Target, the bacterial large ribosomal subunit protein uL22: MNIKSTQKFVLTSPRKLREVVFMMGKMSPSEAFEMLGYADKRAAEPLRKVIGSAIGNAINLKLDPENLIFKEIQINEGPRLKRWRAGARGRAKPFKRRMSHIRVVLMTKPEAQSTKPEINSKVQNIKYKTSKKKNG

Starting design, a 93-residue minibinder: MIIKLLFDGEPLELDLYKNEDNEFVANARTNYEEVTASIPLEGGDWILYFYVEPFYVVIAAEDGRLEIRVYKEGSPGYLEVELSAEEYAEILQ

Predicted complex (target, then binder):
């Protein structure tokens, strides 16, 4: 089961979000949500919100948050917002704010691999296979 | 572009390409599964994070370059691969 949460037009650049995603690494959604609450990066807050929403959606579906993993996170650069700030001697000076679109997909953690790690076995009970691409 | 990695004895093969819908595609294969993840190329920087047992893969495009980090369940640390602008451009052909 896939649980999704999307936040568009986040006023943070993908570059700043990249730093936060790298900090997350292999953390579970619950671990990431907790860590982002005390991270010393402004970009952590909007990502934490999207993750928190995804966890909340899972709880509403009666899923245990401790059984969730990140299936996918997509971050794209959004439109740039033209803004004005005070410049020298009170003049307005144009600048652009970069924005992002964030999508988080959670899934339930696969059962502990009950089948032996059979390299040759085509056990097709693995829920992560989204497509089969044949490579030579 | 095919990248073959080995992390604590576990192989990961990444096939990175652009499809006809103008999406960056990562097809990832391990001893356990094969996963395809993609993200639309709309200009600008982007990040694609996905799971392929036993790995978590992060691909980030910044300033026309790619950085890839691979994390493995049950292992500390990560592998890092950096692709030059030329190598990234090759993927997008």
């Amino acid at each position: 089961m896939n649980i999704k949460s999307t936040q568009k037009f986040v006023l943070t650049s993908p570059r700043k979000l990249r730093e936060v995603v790298f900090m997350m690494g292999k953390m579970s959604p619950s671990e990431a949500f907790e860590m982002l609450g005390y991270a010393d990066k402004r970009a952590a807050e909007p990502l934490r919100k999207v993750i928190g929403s995804a966890i909340g959606n899972a709880i509403n579906l009666k899923l245990d948050p401790e059984n969730l993993i990140f299936k996918e996170i997509q971050i794209n650069e959004g439109p740039r917002l033209k803004r004005w700030r005070a410049g020298a001697r009170g003049r307005a000076k144009p600048f652009k704010r970069r924005m992002s679109h964030i999508r988080v997909v959670l899934m339930t953690k696969p059962e502990a691999q009950s089948t032996k790690p059979e390299i040759n076995s085509k056990v097709q009970n693995i829920k992560y296979k989204t497509s089969k691409k044949k490579n030579g | 572009m095919i990248i073959k990695l080995l992390f604590d004895g576990e192989p990961l093969e990444l096939d990175l390409y652009k499809n006809e819908d103008n999406e960056f595609v990562a097809n990832a294969r391990t001893n356990y599964e094969e996963v395809t993840a993609s993200i639309p190329l709309e200009g600008g920087d982007w990040i694609l994070y996905f799971y392929v047992e036993p790995f978590y893969v992060v691909i980030a495009a910044e300033d026309g370059r790619l950085e890839i980090r691979v994390y493995k369940e049950g292992s500390p640390g990560y592998l890092e691969v950096e692709l030059s602008a030329e190598e990234y451009a090759e993927i997008l052909q």

The site on uL22 comprised an exposed strand running from I69 to E77 and a neighbouring helix, which presented basic R15 and R18 and hydrophobic V21 and F22 before giving way to a loop at G25 and K26. In the starting design, binder residues 45 to 51, mostly in strand 5, paired with the target strand through backbone hydrogen bonds, while binder strands 6 and 7 covered the helix. All structures and changes in binding described here came from computation, not measurement. Each trial mutated the template, meaning the best design up to that point.

## Trial 1: P40T+L48S+Y49Q

P40T+L48S+Y49Q made predicted binding much weaker. In the template, binder Y49 lay against target V21, F70 and I73 and hydrogen-bonded to the backbone of G25, while binder L48 met target E72 and the backbone of binder P40 bonded to target N76. The variant could not be placed reliably. Stripping nonpolar surface from strand 5 was a likely cause, though no mutation was tested alone.

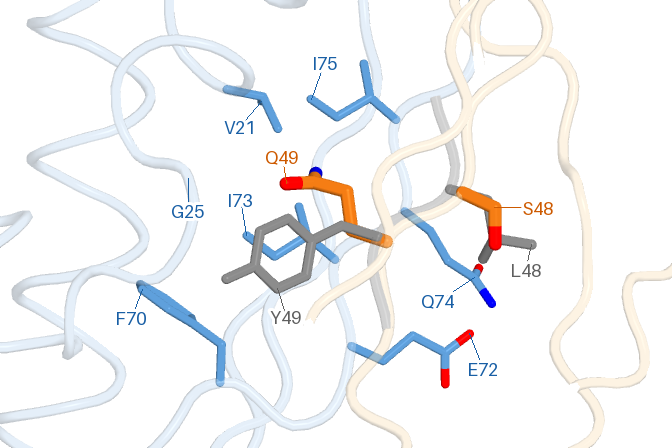
Y49Q and L48S overlaid on the template's pose near target V21, G25, F70, E72 and I73, with old side chains gray, new ones orange and target residues blue. Each close-up shows one of several predicted models, with close polar atoms joined by dashes; only those that persist from model to model count as bonds in the text.

## Trial 2: Y51R

Y51R was predicted to be helpful, and the variant became the template. In strand 5, the arginine kept the tyrosine's backbone pairing with target K71 and its contact with I69, but no longer reached M107. The binder shifted, bringing its Y49 against target G25. The benefit may have come from this reseating, since the arginine found no new partner.

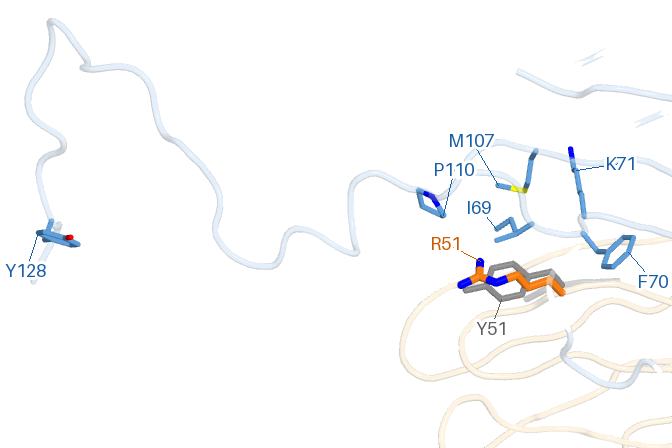
Y51R beside target I69, F70, K71 and M107.

## Trial 3: G44H+Y49N

With G44H+Y49N, predicted binding was far weaker. Binder G44, in a loop, had only grazed target E77, whereas binder Y49 had bridged the target's helix and strand. No dependable pose emerged for the variant. As in trial 1, a smaller polar side chain had replaced the tyrosine, suggesting that its ring anchored the interface, although losing the flexible glycine could also have mattered.

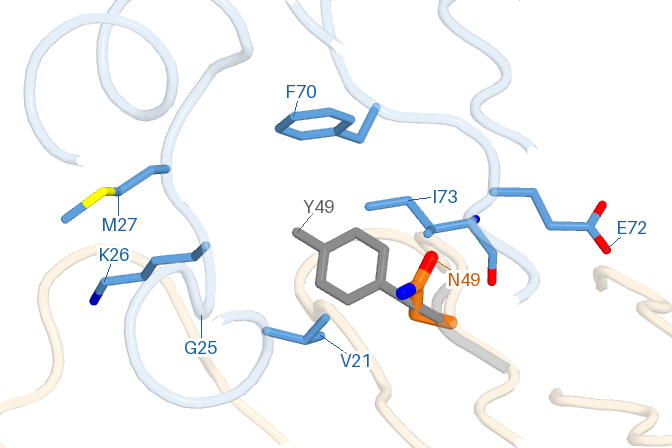
Y49N overlaid on the template's pose, among target V21, G25, F70 and I73.

## Trial 4: D45L+I47Y+R69M

D45L+I47Y+R69M was predicted to be very harmful. Binder I47 had fitted against target L17, R18 and I75; the tyrosine left L17 and reached P14 and R15. Binder L45 added packing with target E77 and R98, and binder M69 stayed on target F22. As the pose moved, binder Y49 lost its packing with target G25 and F70, and binder V58 left target V21. The bulky ring at 47 may have pried these surfaces apart.

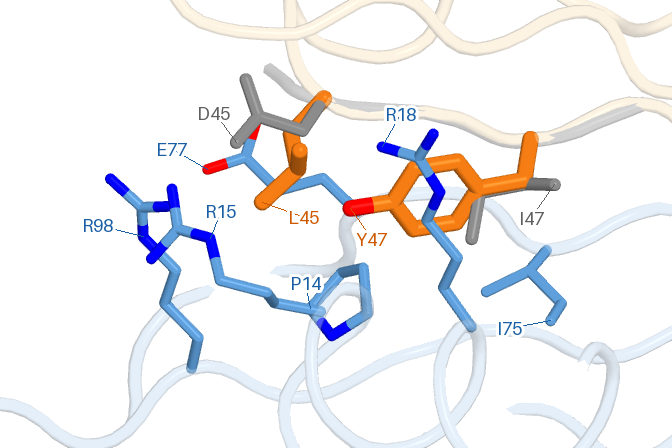
I47Y and D45L near target P14, R15, R18, I75, E77 and R98, with the template overlaid on the new pose.

## Trial 5: F50L

F50L alone left predicted binding much weaker. Binder F50, in strand 5, had only brushed target K71 and E72, and the leucine still brushed K71. Next door, binder Y49 stopped packing against target G25. These small changes did not explain so large an effect; the phenylalanine may have supported the binder's own fold.

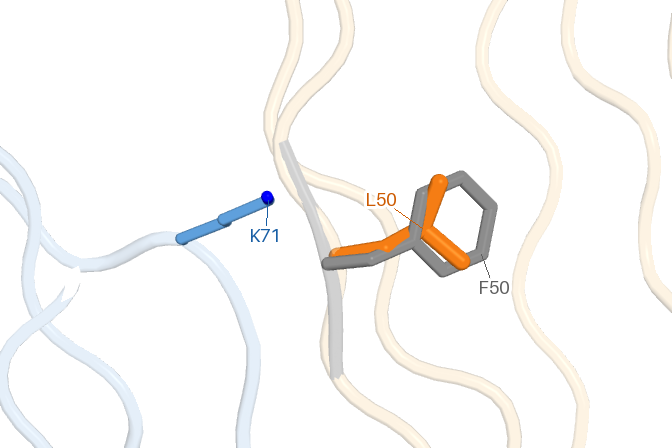
F50L near target K71, with the template overlaid on the new pose.

## Trial 6: D45K+E73W

The pair D45K+E73W was predicted to be very harmful. Lysine in the binder's loop removed the like-charge pairing with target E77 and kept the backbone bonds, but brought a positive charge close to target R98. Binder W73, like the glutamate, hardly met target K26. In the shifted pose, binder I47 traded target L17 for P14. One repulsion may simply have replaced another, though the tryptophan's share was unknown.

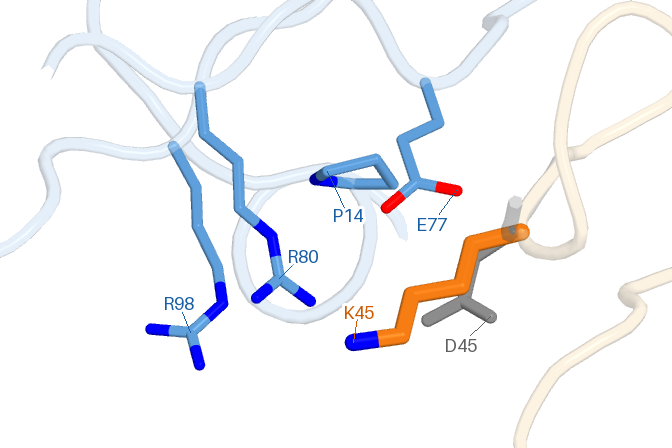
D45K near target P14, E77, R80 and R98, with the template overlaid on the new pose.

## Trial 7: F50M

Predicted binding was weaker with F50M. Like leucine, methionine only skimmed target K71, and binder Y49 again lost its packing against target G25. The penalty was smaller than with leucine, perhaps because a longer, flexible side chain better filled the space left by the ring.

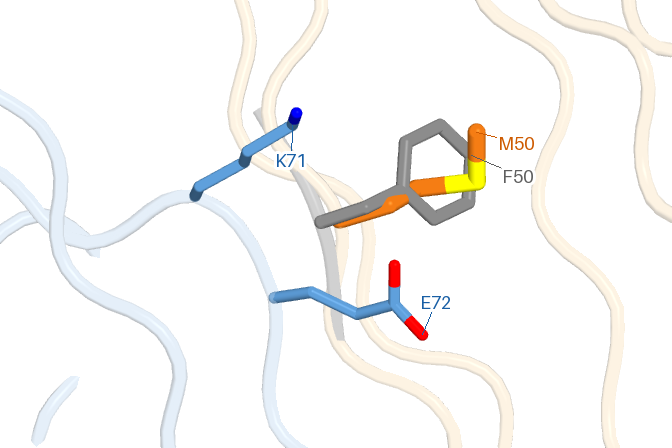
F50M beside target K71 and E72.

## Trial 8: Y49W+F50S

Y49W+F50S gave far weaker predicted binding. The tryptophan kept the hydrogen bond to the backbone of target G25, but packed along the target strand from F70 to I73 and lost V21 on the helix as the pose shifted. The larger ring may have fitted poorly, yet trials 5 and 7 suggested that removing binder F50 could account for much of the loss.

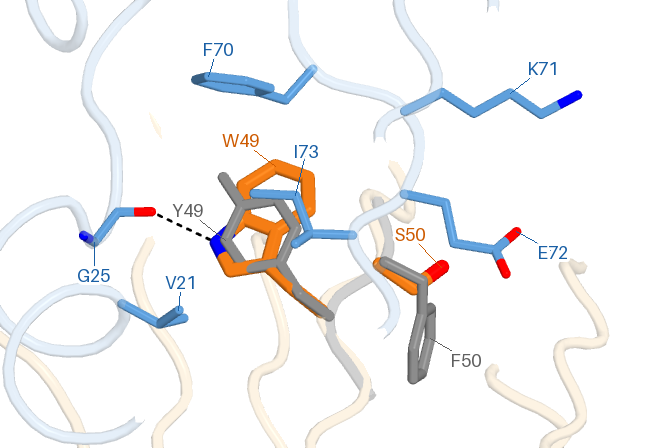
Y49W and F50S near target V21, G25 and F70 to I73, with the template overlaid on the new pose.

## Trial 9: I2L+P76D

I2L+P76D made predicted binding stronger, and both mutations joined Y51R in the template. Binder position 2, in strand 1, had no lasting contact with the target, and loop position 76 only grazed target K26 before and after. An aspartate near that lysine might offer some electrostatic attraction, but the contacts did not explain the gain or assign it to either mutation.

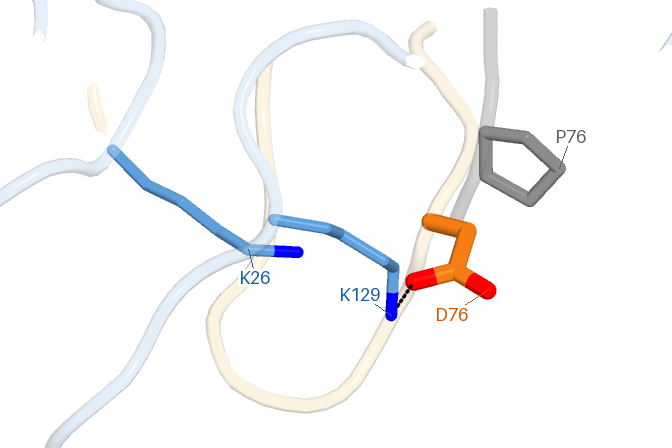
P76D with target K26 and K129.

## Trial 10: I47T+R51Y+Y56W

I47T+R51Y+Y56W was predicted to be highly harmful. Binder T47 held on to target I75 but lost L17 and R18, and binder D45 came off target P14. Binder Y51 regained target M107, and binder W56 added a hydrogen bond to the backbone of target F70. A polar threonine probably suited the nonpolar niche at 47 poorly, and undoing the helpful Y51R may have added to the cost.

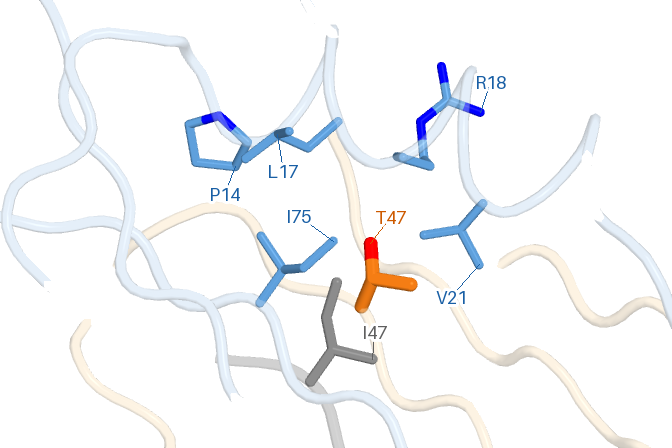
I47T among target P14, L17, R18, V21 and I75.

## Trial 11: Y32Q+G43H

Predicted binding was essentially unchanged by Y32Q+G43H, so the template was kept. Both positions lay in binder loops at the rim. The glutamine gave up a faint contact with target K116, and the histidine, like the glycine, only brushed target E77. The backbone bond from binder K72 to target K26 disappeared at no evident cost.

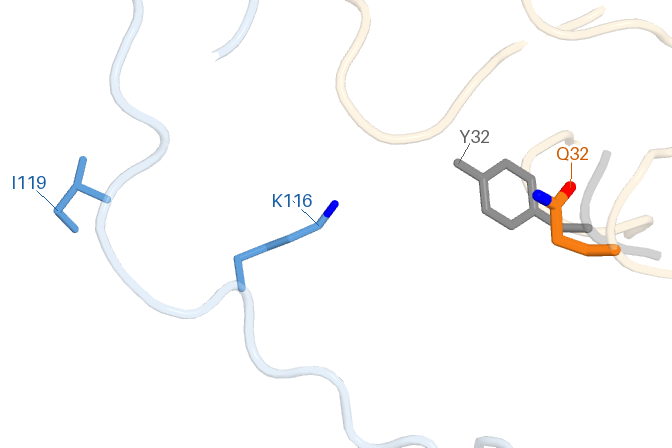
Y32Q with target K116 and I119.

## Trial 12: K72I

K72I was predicted to be harmless but was not carried forward. This strand 7 position lost its backbone hydrogen bond to target K26, while a shift in pose brought binder K4 against target Y128. Together with trial 11, this suggested that the bond was dispensable.

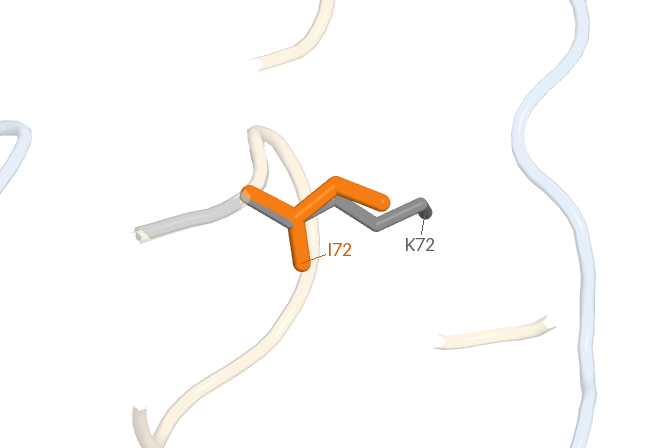
K72I, with the template overlaid on the new pose and no target residue near enough to draw.

## Trial 13: E42R

E42R left predicted binding about the same and was not kept. In this binder loop, glutamate had scarcely reached target N76, whereas arginine rested against it. Neither the added contact nor the reversed charge appeared to matter here.

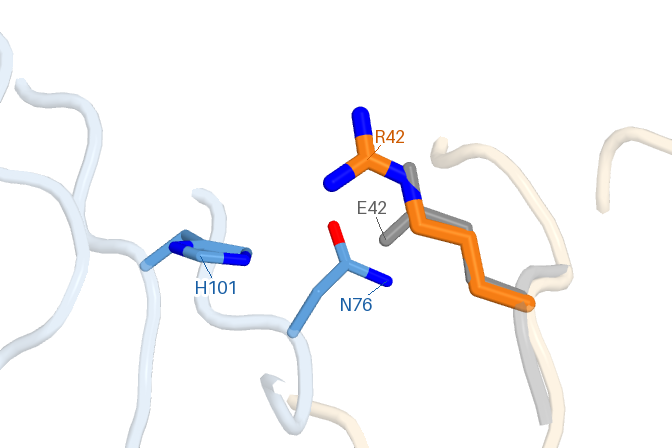
E42R near target N76 and H101, with the template overlaid on the new pose.

## Trial 14: L48A

On its own, L48A was predicted to be harmful. The leucine in binder strand 5 had lain against target E72; alanine lost that contact and only grazed target I73. New packing between binder Y56 and target F70 did not compensate. A larger side chain probably helped by covering the nonpolar stem of E72 across the paired strands.

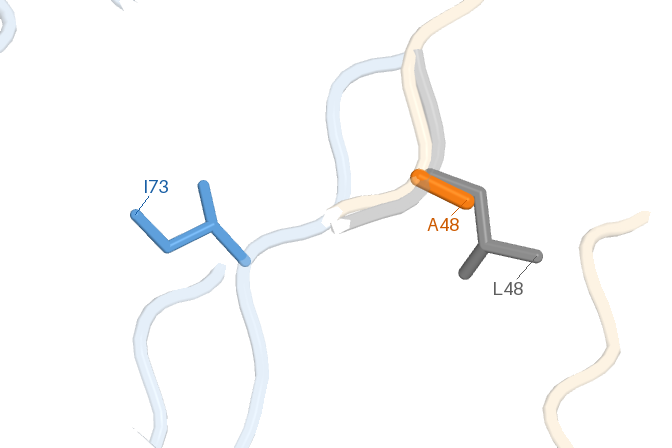
L48A near target I73, with the template overlaid on the new pose.

## Trial 15: A37K+E42L+E62Q

A37K+E42L+E62Q was predicted to be harmless, and the template stayed as it was. Binder K37, in strand 4, formed a salt bridge with target E72 but sat near the like charge of K71. Binder L42 packed against target N76. In strand 6, binder Q62 still touched target R15 but lost the glutamate's salt bridges to R15 and R18. Gains and losses may have cancelled, or each may have been small.

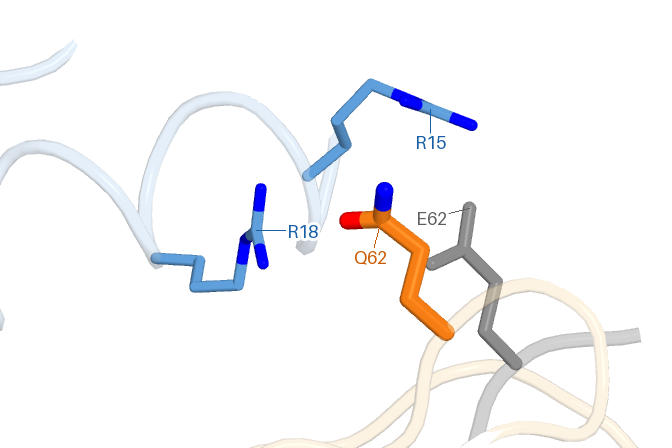
E62Q beside target R15 and R18.

## Trial 16: E23R+I47V+E67L

Predicted binding was stronger with E23R+I47V+E67L, and all three entered the template. In a shifted pose, binder V47 lost target L17 but kept its packing with R18 and I75 and its backbone pairing. Binder L67 gave up a salt bridge to target R18 and stayed on F22, while binder R23 just reached target Q74. Leucine plausibly suited the phenylalanine ring better than glutamate had, and valine kept position 47 compact and nonpolar, but their contributions were not separated.

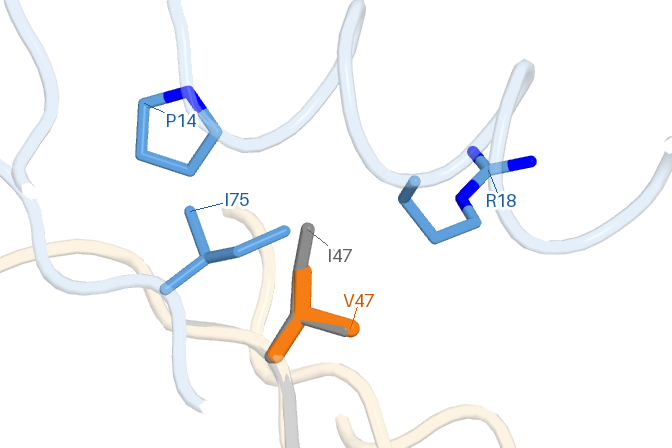
I47V near target P14, R18 and I75, with the previous template overlaid on the new pose.

## Trial 17: Y32G+E34T+Y56I

Y32G+E34T+Y56I made little difference to predicted binding and was not adopted. Binder G32 and T34 had no persistent target contacts, and in strand 6 the isoleucine lay against target K26 as the tyrosine had. The pose moved, adding contact between binder Y49 and target E72. Position 56 did not seem to need a ring.

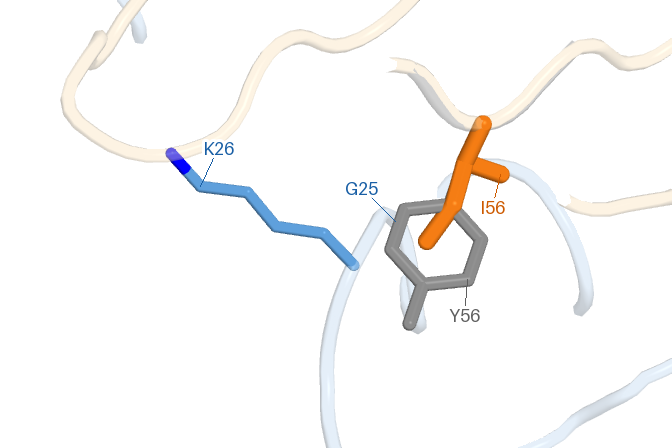
Y56I near target G25 and K26, with the template overlaid on the new pose.

## Trial 18: Y56N

Y56N was predicted to be harmless, leaving the template unchanged. The small polar asparagine still met target K26, although the binder shifted and its R51 came away from target I69. This single mutation supported the view that position 56 tolerated quite different side chains.

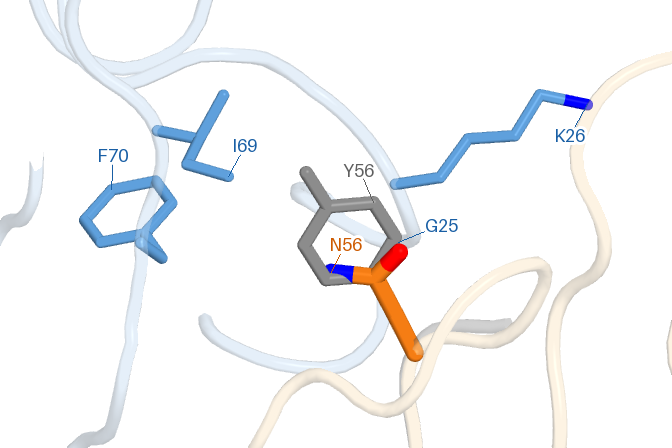
Y56N with target G25, K26, I69 and F70.

## Trial 19: Y17R+E33D+E42N

With Y17R+E33D+E42N, predicted binding stayed level, and the mutations were not kept. Binder positions 17 and 33 made no stable contact with the target before or after. Binder N42 gained a hydrogen bond to the backbone of target E77 as the pose shifted, but once again a new contact from this loop brought no evident benefit.

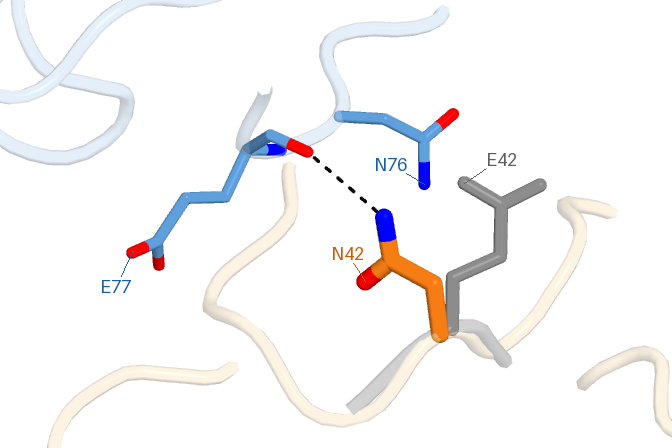
E42N beside target N76 and E77.

## The final design

The best design came from trial 16 and carried I2L+E23R+I47V+Y51R+E67L+P76D. Its predicted binding was much stronger than that of the starting design, and its interface was modelled with confidence.

Final sequence: MLIKLLFDGEPLELDLYKNEDNRFVANARTNYEEVTASIPLEGGDWVLYFRVEPFYVVIAAEDGRLLIRVYKEGSDGYLEVELSAEEYAEILQ

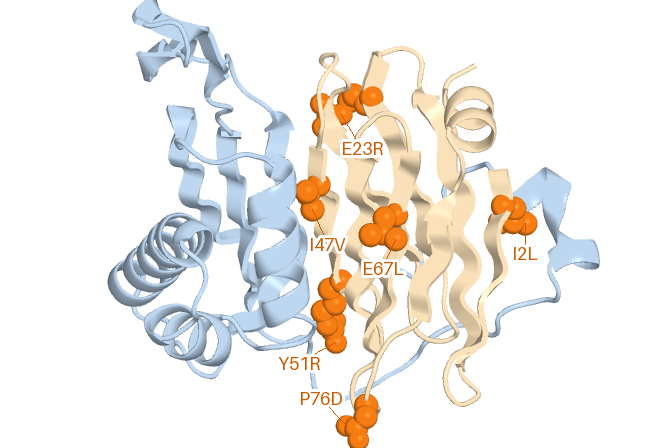
The final complex, with the target pale blue, the binder pale orange and side chains that differ from the start shown as orange spheres.

## What the target wanted from a binder

The predictions favored a binder that paired its backbone at positions 45, 47, 49 and 51 with target E77, I75, I73 and K71. Pairing alone was not enough, since several poor variants kept it. The preferred side chains were a compact hydrophobic valine or isoleucine at 47 against target R18 and I75, leucine at 48 over target E72, and tyrosine at 49, lodged among target V21, M24, F70 and I73 and bonded to the backbone of G25. Phenylalanine was favored at 50 despite little direct contact, and arginine was preferred to tyrosine at 51.

Over the helix, the best model covered target V21 with binder V58 and target F22 with binder V58, L67 and R69. Acidic binder E62 and D63 faced the helix's arginines, though not every salt bridge there appeared necessary. Binder positions 32, 42, 56 and 72 accepted varied replacements without predicted gain.

The predictions argued most directly against shrinking binder L48 or replacing F50. On the less certain evidence of combined mutations, they also disfavored small polar residues or tryptophan at 49, polar or bulky residues at 47, and a positive charge at 45 near target R98.